# Antibody mutations at a surface of filamentous hemagglutinin

The target is filamentous hemagglutinin from Pasteurellaceae.

Target sequence: MSTGAENIALYPKLKEQLAIENLHNVVTKNPVLEHAAFGKGNLTINGIFSRQEVDRLAQEWVGNGAIRNSDGGLTSADGTRRYRPAKNKSNSPYAITGVQANFERITQTYDKNKGKYIEKSESNLHFNVKE

Starting antibody Fv, with heavy (H:) and light (L:) chains each numbered sequentially: VH: EVQLQESGPSLVKPSQTLSLTCSVTGDGSRYEQFSWIRKFPGNKLEYMGYIDYNGGTLYHPSLKSRISITRDTSKNQYYLQLNSVTTEDTATYYCASSFLRVWGAGTTVTVSS VL: DIVLTQSPATLSVTPGDSVSLSCRASQSVDNNLHWYQQKSHESPRLLIKYAKFRDSGIPSRFSGSGSGTDFTLSINSVETEDFGMYFCQQSDSLPYTFGGGTKLEIK

Predicted structure:
């Protein structure tokens, strides 16, 4: 029985094409997510957002069929977009309001040393959230 | 799709303030960032700065003392103000959105006495 | 400021030729390099974003490659509508900067 990671390995070209199309669709409606979709590394969006604004963006980011993660976040159906919810981050140097949410683009990379696919966060867009 | 149109004077005297308007129409996204870019004679492009959804601004350091980017969200208009202009500010001015994917037609401003 | 140096300044070709345009950054910009086309009397048009991603509606004959400091825009089989100016632009650090452009003209 294949796991999600093993299924990704079986259909890599189709999955990549669909993932890119999804990223274009998300950014067309939400340009503020451009770095998450196509950039690399960490970026903090200028300004402070309400939880309602961030929750709406999270739904747009992950799209229909998203999987709820154990941390209360979301992962898109194709596994390429992840949202980590706003948490109180009292000892985070990047959380200006003490509360920050994350929008990530994820790829799967085969790790020969571990003999399995591992996650790599390609981009990580930070939003400062006011409770 | 968003459409952008710049408007303002085509001629401004040195030491005056250049004021331009970017009028936005069409189906726009909620969290847009609007930028001003200018193209000098000789095809040199300069990114001037932006205003984001929350009204936060970011300016080119060489312009920081003279530039102001503001907005009126009720009119869906974005404004560029450049103080104390010189002939070196003669350029075609563009507004753009969506990380410089959508551009206005541009407006040419000549600074001349 | 990050200086983007484009070469050649002018590239004269016949429709059907395949060409490559170069953009070099004075320091690494990772993948934060974008390509624009500007024809006479038009505003710039985004072609390639983040080094390699075609914007929506851009023909597949345009492709981008590179990372760090060296970037290439390739046009496979130039069409008559492709003649004009091409600019690279970096969004890695402020101030954002543009290259000086490459003019693609008919031979």
């Amino acid at each position: 029985m294949s796991t999600g990671a093993e299924n990704i390995a079986l259909y890599p070209k189709l999955k990549e094409q669909l993932a890119i199309e999804n990223l274009h669709n998300v950014v067309t409606k939400n340009p503020v997510l451009e770095h998450a979709a196509f950039g690399k590394g960490n970026l903090t969006i200028n300004g402070i957002f309400s939880r309602q604004e961030v929750d709406r963006l999270a739904q747009e980011w992950v799209g229909n069929g998203a999987i709820r993660n154990s941390d209360g976040g979301l992962t898109s159906a194709d596994g390429t977009r992840r949202y980590r919810p706003a948490k109180n981050k009292s000892n985070s140097p990047y959380a200006i309001t003490g509360v920050q949410a994350n929008f990530e683009r994820i790829t799967q990379t085969y790790d020969k040393n571990k003999g399995k696919y591992i996650e790599k966060s390609e981009s990580n867009l930070h939003f400062n959230v006011k409770e | 799709e968003v459409q952008l149109q710049e408007s303002g004077p085509s001629l401004v005297k040195p030491s005056q303030t250049l004021s331009l308007t970017c009028s936005v129409t069409g189906d726009g996204s909620r969290y847009e960032q609007f930028s001003w870019i200018r193209k000098f004679p000789g095809n040199k492009l300069e990114y001037m700065g932006y205003i984001d959804y929350n009204g936060g601004t970011l300016y080119h350091p060489s312009l920081k003392s003279r530039i102001s980017i503001t907005r009126d969200t009720s009119k869906n208009q974005y404004y560029l103000q450049l103080n104390s202009v010189t002939t070196e500010d003669t350029a075609t001015y563009y507004c753009a959105s969506s990380f410089l994917r959508v551009w206005g037609a541009g407006t040419t401003v000549t600074v001349s006495s | 400021d990050i200086v983007l140096t484009q070469s050649p300044a002018t590239l004269s070709v016949t429709p059907g030729d395949s060409v490559s345009l170069s953009c070099r950054a004075s320091q690494s910009v990772d993948n934060n390099l974008h390509w624009y086309q500007q024809k006479s009397h038009e505003s710039p048009r985004l072609l390639i974003k983040y080094a390699k991603f075609r914007d929506s509606g851009i023909p597949s004959r345009f492709s981008g490659s590179g990372s760090g400091t060296d970037f290439t825009l390739s046009i496979n089989s130039v069409e008559t509508e492709d003649f004009g100016m091409y600019f690279c632009q970096q969004s890695d650090s402020l101030p954002y900067t543009f290259g000086g452009g490459t003019k693609l003209e008919i031979k």

All structures and binding effects described here are inferred by computation rather than observed.

## 1. H:Y53→D

H:Y53→D is predicted to be unfavorable for binding. The CDR-H2 tyrosine packs against target F49 and hydrogen-bonds to target E53 (residues without a prefix always belong to the target). The variant yields no reliable model of the complex. Aspartate probably suffers from lacking a ring and bringing negative charge toward E53. The starting Fv remains the parent sequence.

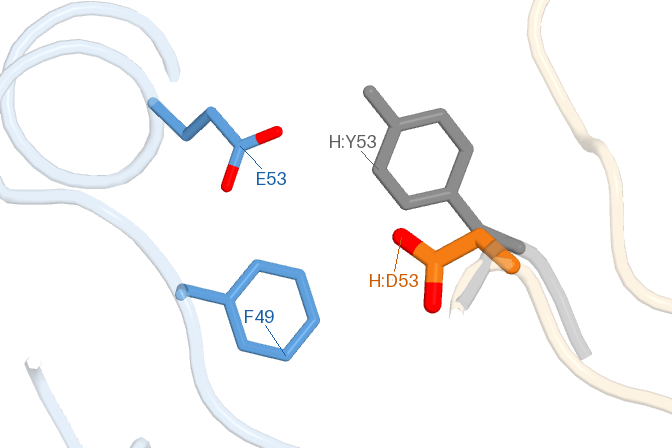
H:Y53→D overlaid on the parent pose near F49 and E53, with the old side chain gray, the new one orange and target residues blue. Dashes in these pictures mark polar contacts in a single prediction; the text counts only contacts that most of the models share.

## 2. L:F53→I

Once L:F53→I is made, the binder is expected to grip the target more loosely than the parent sequence does. This CDR-L2 phenylalanine rests against I20 and F38. Isoleucine leaves the binding geometry uncertain, which suggests that hydrophobicity alone cannot replace the ring's reach and flat face.

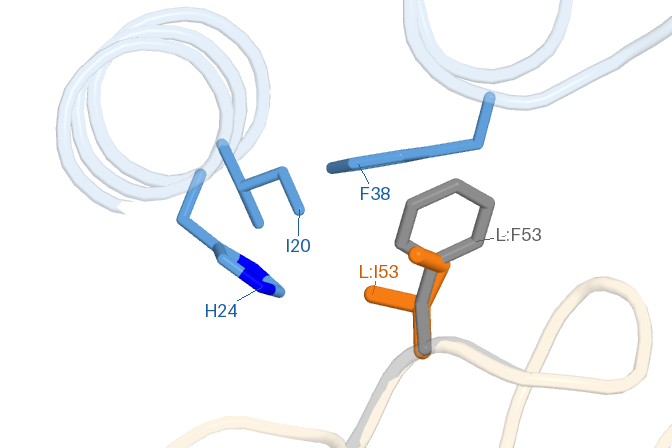
L:F53→I beside target I20, H24 and F38.

## 3. H:S29→N

In the H:S29→N variant, the modelled interaction is weakened. The CDR-H1 serine hydrogen-bonds to the backbone of K29 and lies against P31. The variant cannot be placed with confidence; a larger amide may fit poorly so close to the target's main chain.

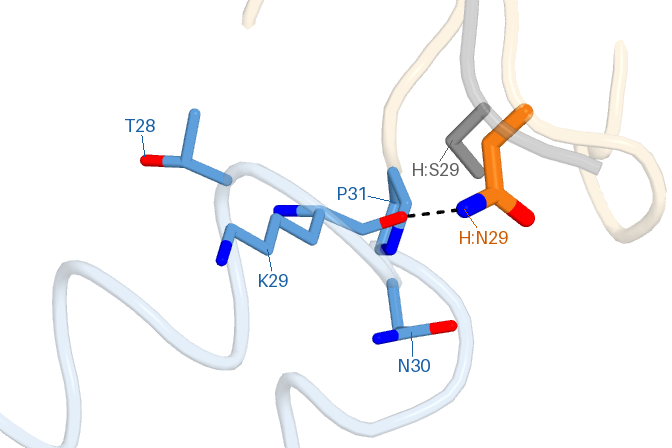
H:S29→N beside target T28, K29, N30 and P31.

## 4. H:Y53→E

Introduced into this binder, H:Y53→E is a predicted setback. Again no dependable pose replaces the tyrosine's contacts with F49 and E53. Glutamate reaches farther than aspartate but shares its likely faults: it has no aromatic surface, and it presents an acid to an acid.

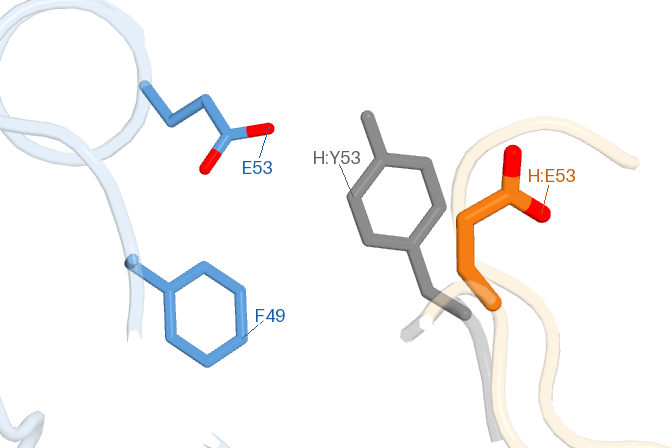
H:Y53→E overlaid on the parent pose near target F49 and E53.

## 5. H:G56→L

With H:G56→L in place, the target is predicted to be engaged less well. This CDR-H2 glycine only grazes N46, and the leucine variant has no well-defined pose. So slight a contact explains little, though the loop may need glycine's small size or conformational freedom.

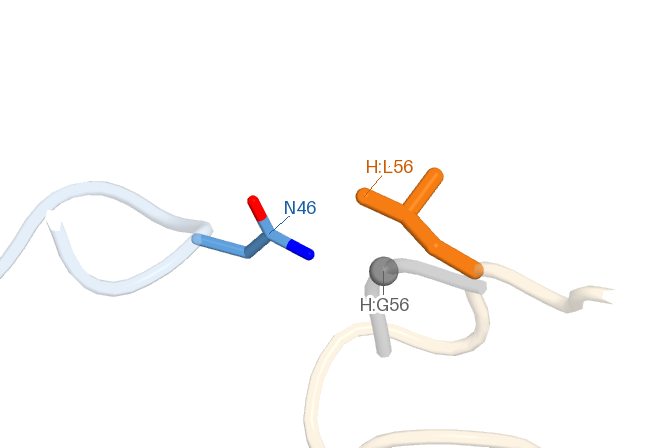
H:G56→L beside target N46.

## 6. L:K49→S

Of the parent sequence and the L:K49→S variant, the better predicted binder is the parent. This framework lysine forms a salt bridge with E34 and packs against F38. Serine, which gives no trustworthy pose, probably lacks the charge for the former and the length for the latter.

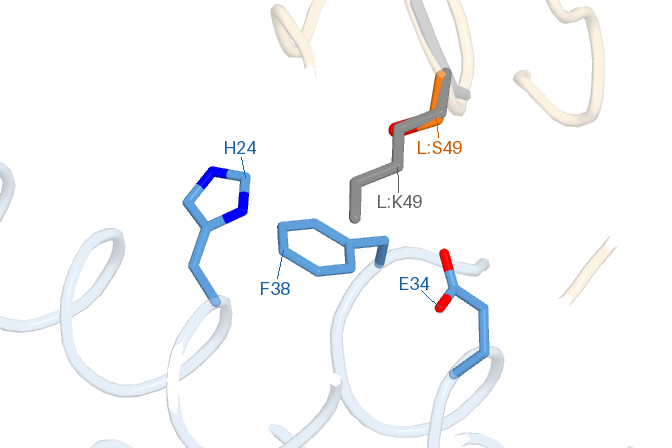
L:K49→S overlaid on the parent pose near target H24, E34 and F38.

## 7. H:N54→S and L:D92→A

Together, H:N54→S and L:D92→A are predicted to be strongly favorable for binding. In CDR-H2, the asparagine only brushes G47 and I48, and the serine makes no consistent contact. Position L:92, in CDR-L3, holds no lasting contact before or after.

The differences appear elsewhere. H:Y53 gains a hydrogen bond to the I48 backbone, L:K49 gains one to H24, and H:S29 packs against K29, while H:Y31 loses its packing on R56. The interface may be settling differently, but neither mutation can be credited alone. Both are carried forward in the new parent sequence.

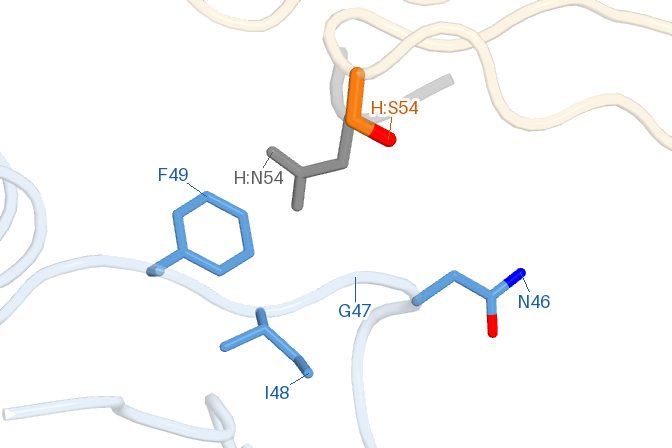
H:N54→S beside target N46, G47, I48 and F49.

## 8. H:R30→M and H:F99→S

Once H:R30→M and H:F99→S are made, the binder is expected to hold the target more loosely than the parent sequence does. In CDR-H1, methionine keeps the arginine's packing against R56 and removes a pairing of like charges. In CDR-H3, phenylalanine covers P31, V32 and E34, whereas serine only skims P31 and E34. Losing that cover is a plausible cause, although the two effects cannot be separated.

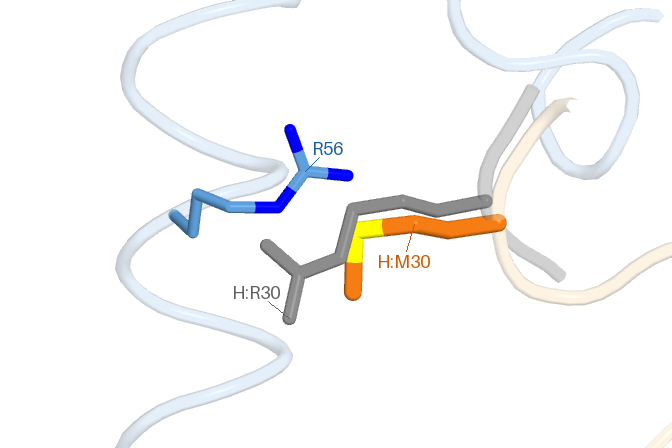
H:R30→M beside target R56.

## 9. H:Y31→E and H:S98→A

In the variant with H:Y31→E and H:S98→A, the computed interaction is greatly weakened. The CDR-H1 tyrosine packs against V32, F49, E53 and L57, and the CDR-H3 serine against P31. No credible pose remains. Glutamate seems ill suited to a largely hydrophobic patch bordered by an acid, but the alanine may also contribute.

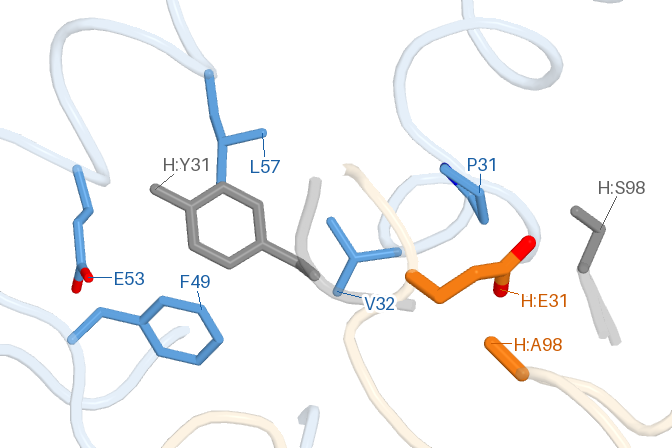
H:Y31→E and H:S98→A with target P31, V32, F49, E53 and L57.

## 10. H:R101→A

Introduced into the parent sequence, H:R101→A is a large predicted setback. The CDR-H3 arginine makes only glancing contact with T28, alanine makes no steady contact, and H:S29 loses its packing against K29. These small changes do not account for the size of the effect. The arginine may support the loop's shape or contribute through its charge.

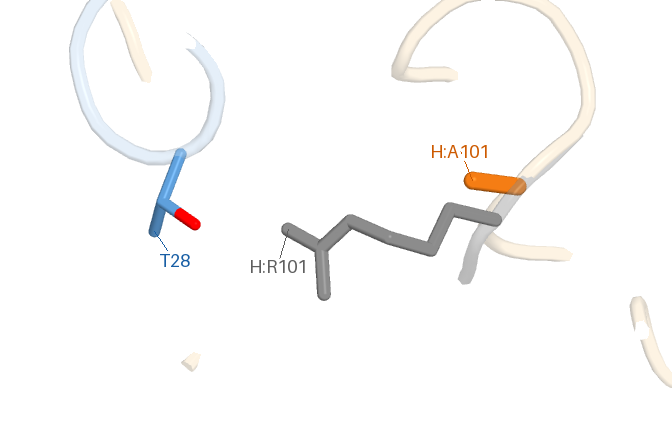
H:R101→A beside target T28.

## 11. L:N31→S

With L:N31→S in place, the model engages the target less well than the parent sequence does. The CDR-L1 asparagine hydrogen-bonds to the F38 backbone and packs against K40. Serine maintains neither contact, presumably because it is too short. The heavy chain also loses packing of H:S29 on K29 and of H:R30 on R56, along with a hydrogen bond from H:Y50 to N46.

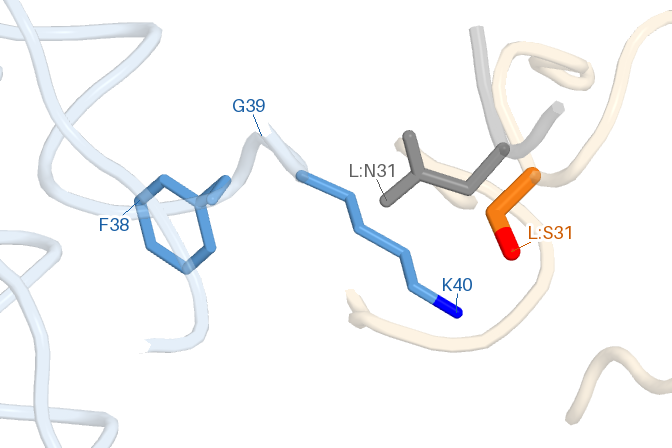
L:N31→S beside target F38, G39 and K40.

## 12. L:Y50→L

Between the parent sequence and the L:Y50→L variant, the parent is by far the better predicted binder. The CDR-L2 tyrosine spreads over E34, F38 and G39, while leucine leaves the pose unresolved. Glycine exposes the target's backbone here, and a flat ring probably covers it better than a branched side chain.

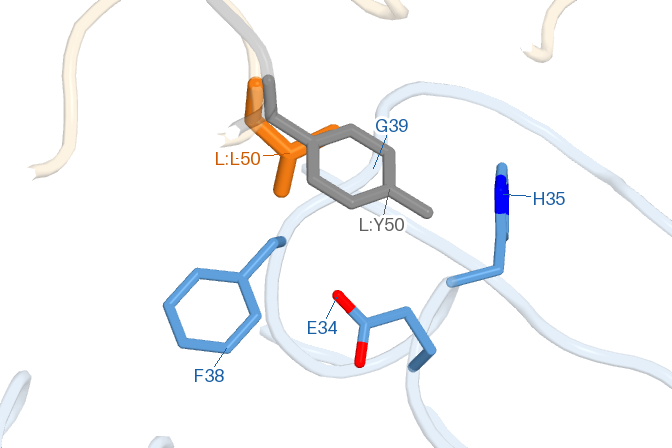
L:Y50→L overlaid on the parent pose near target E34, H35, F38 and G39.

## 13. H:R101→T

H:R101→T is computed to be unfavorable for binding. Threonine gives up the arginine's light touch on T28. L:N31 gains packing on G39 and a hydrogen bond to the K40 backbone. However, H:S29 and H:S98 lose their packing on K29 and P31, respectively, and the L:R54 backbone loses its hydrogen bond to H24. As with alanine, an indirect role for the arginine seems likely.

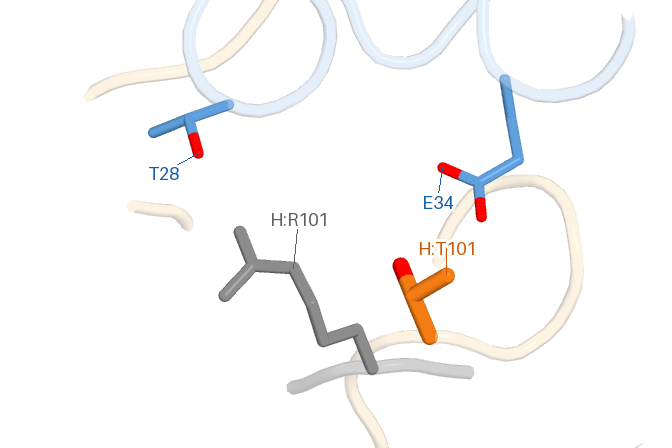
H:R101→T beside target T28 and E34.

## 14. H:S98→N

Once H:S98→N is made, the predicted grip is looser than that of the parent sequence. Asparagine packs against P31 just as serine does, and L:N31 gains contacts with G39 and the K40 backbone. Yet H:S29, H:R30 and H:E32 lose their packing on K29, R56 and P31, respectively. The larger side chain may nudge CDR-H1 out of place.

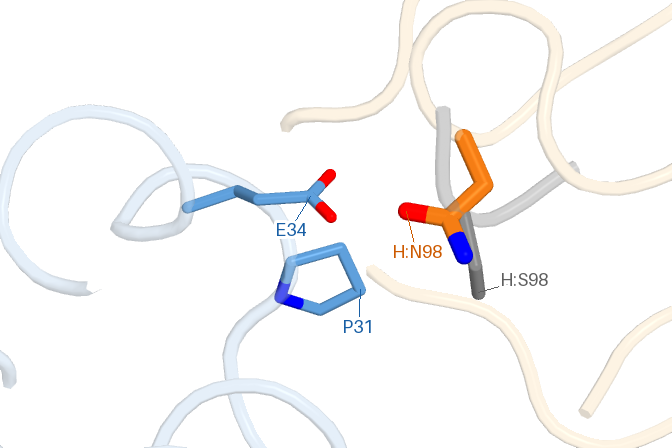
H:S98→N beside target P31 and E34.

## 15. H:Y53→H

In the H:Y53→H variant, the modelled interaction is strengthened. In the current parent, the tyrosine packs against F49 and hydrogen-bonds to the I48 backbone. Histidine keeps the F49 contact and bonds to E53 instead. Unlike the two acids, it offers both a ring and a hydrogen-bond donor, which probably suits this pair of target residues.

H:R30 also gains a backbone-to-backbone hydrogen bond with K29, a hydrogen bond to N30 and packing against E60, while H:S29 loses its packing on K29. This design becomes the parent sequence.

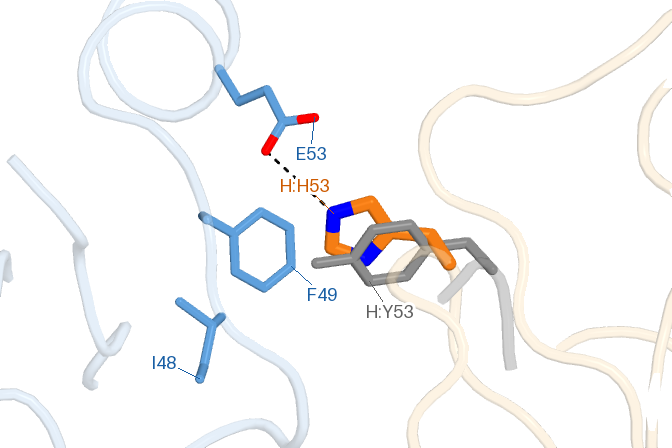
H:Y53→H beside target I48, F49 and E53.

## 16. L:N32→R

Introduced into this parent, L:N32→R is a predicted improvement. The CDR-L1 asparagine scarcely reaches H35, whereas arginine hydrogen-bonds to the backbone of K40. Its length probably brings a donor within range of the main chain, despite the lysine's like charge. H:D52 also gains packing against N46. The mutation is kept.

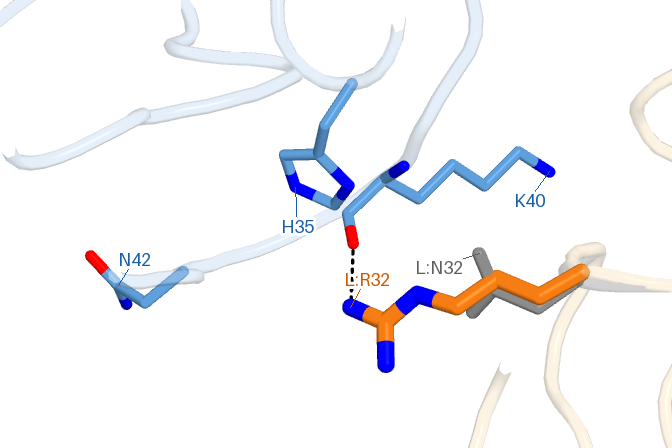
L:N32→R beside target H35, K40 and N42.

## What the target favors

Design 16 is the best overall, combining H:Y53→H, H:N54→S, L:N32→R and L:D92→A. Its interface is confidently modelled, and it is predicted to bind far better than the starting Fv.

Final sequence: VH: EVQLQESGPSLVKPSQTLSLTCSVTGDGSRYEQFSWIRKFPGNKLEYMGYIDHSGGTLYHPSLKSRISITRDTSKNQYYLQLNSVTTEDTATYYCASSFLRVWGAGTTVTVSS VL: DIVLTQSPATLSVTPGDSVSLSCRASQSVDNRLHWYQQKSHESPRLLIKYAKFRDSGIPSRFSGSGSGTDFTLSINSVETEDFGMYFCQQSASLPYTFGGGTKLEIK

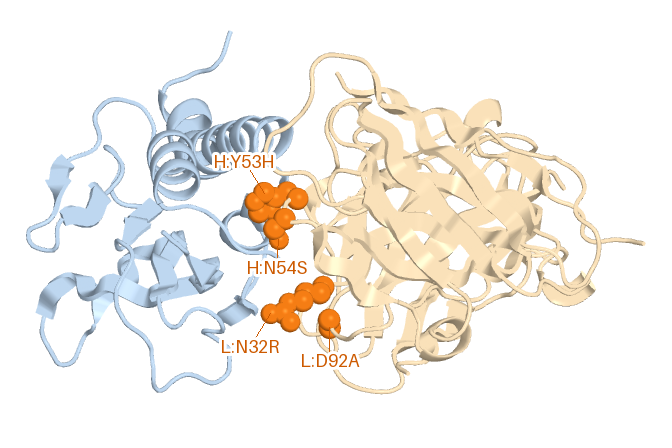
The final complex, with the target pale blue, the binder pale orange and side chains that differ from the start shown as orange spheres.

The predictions favor aromatic cover on the target's hydrophobic patches. L:Y50 and L:F53 meet F38, and aliphatic replacements fare worse at both positions. H:Y31 covers V32, F49 and L57, and H:F99 covers P31, V32 and I45, although these two positions were changed only in paired mutations. At H:53, beside F49 and E53, a ring bearing a donor is preferred, with histidine ahead of tyrosine.

Around these patches, the models favor polar side chains of suitable reach. L:N31 and L:R32 bond to the backbone at F38 and K40, and L:K49 spans H24 and F38. In the final model, H:S54 bonds to the I48 backbone, and H:R30 forms a salt bridge with E60 despite lying near R56.

The predictions argue against acids facing E53, against enlarging H:S29, H:G56 or H:S98, and against shortening L:N31 or L:K49. They also favor keeping H:R101, whose apparent value exceeds its slight contact with the target.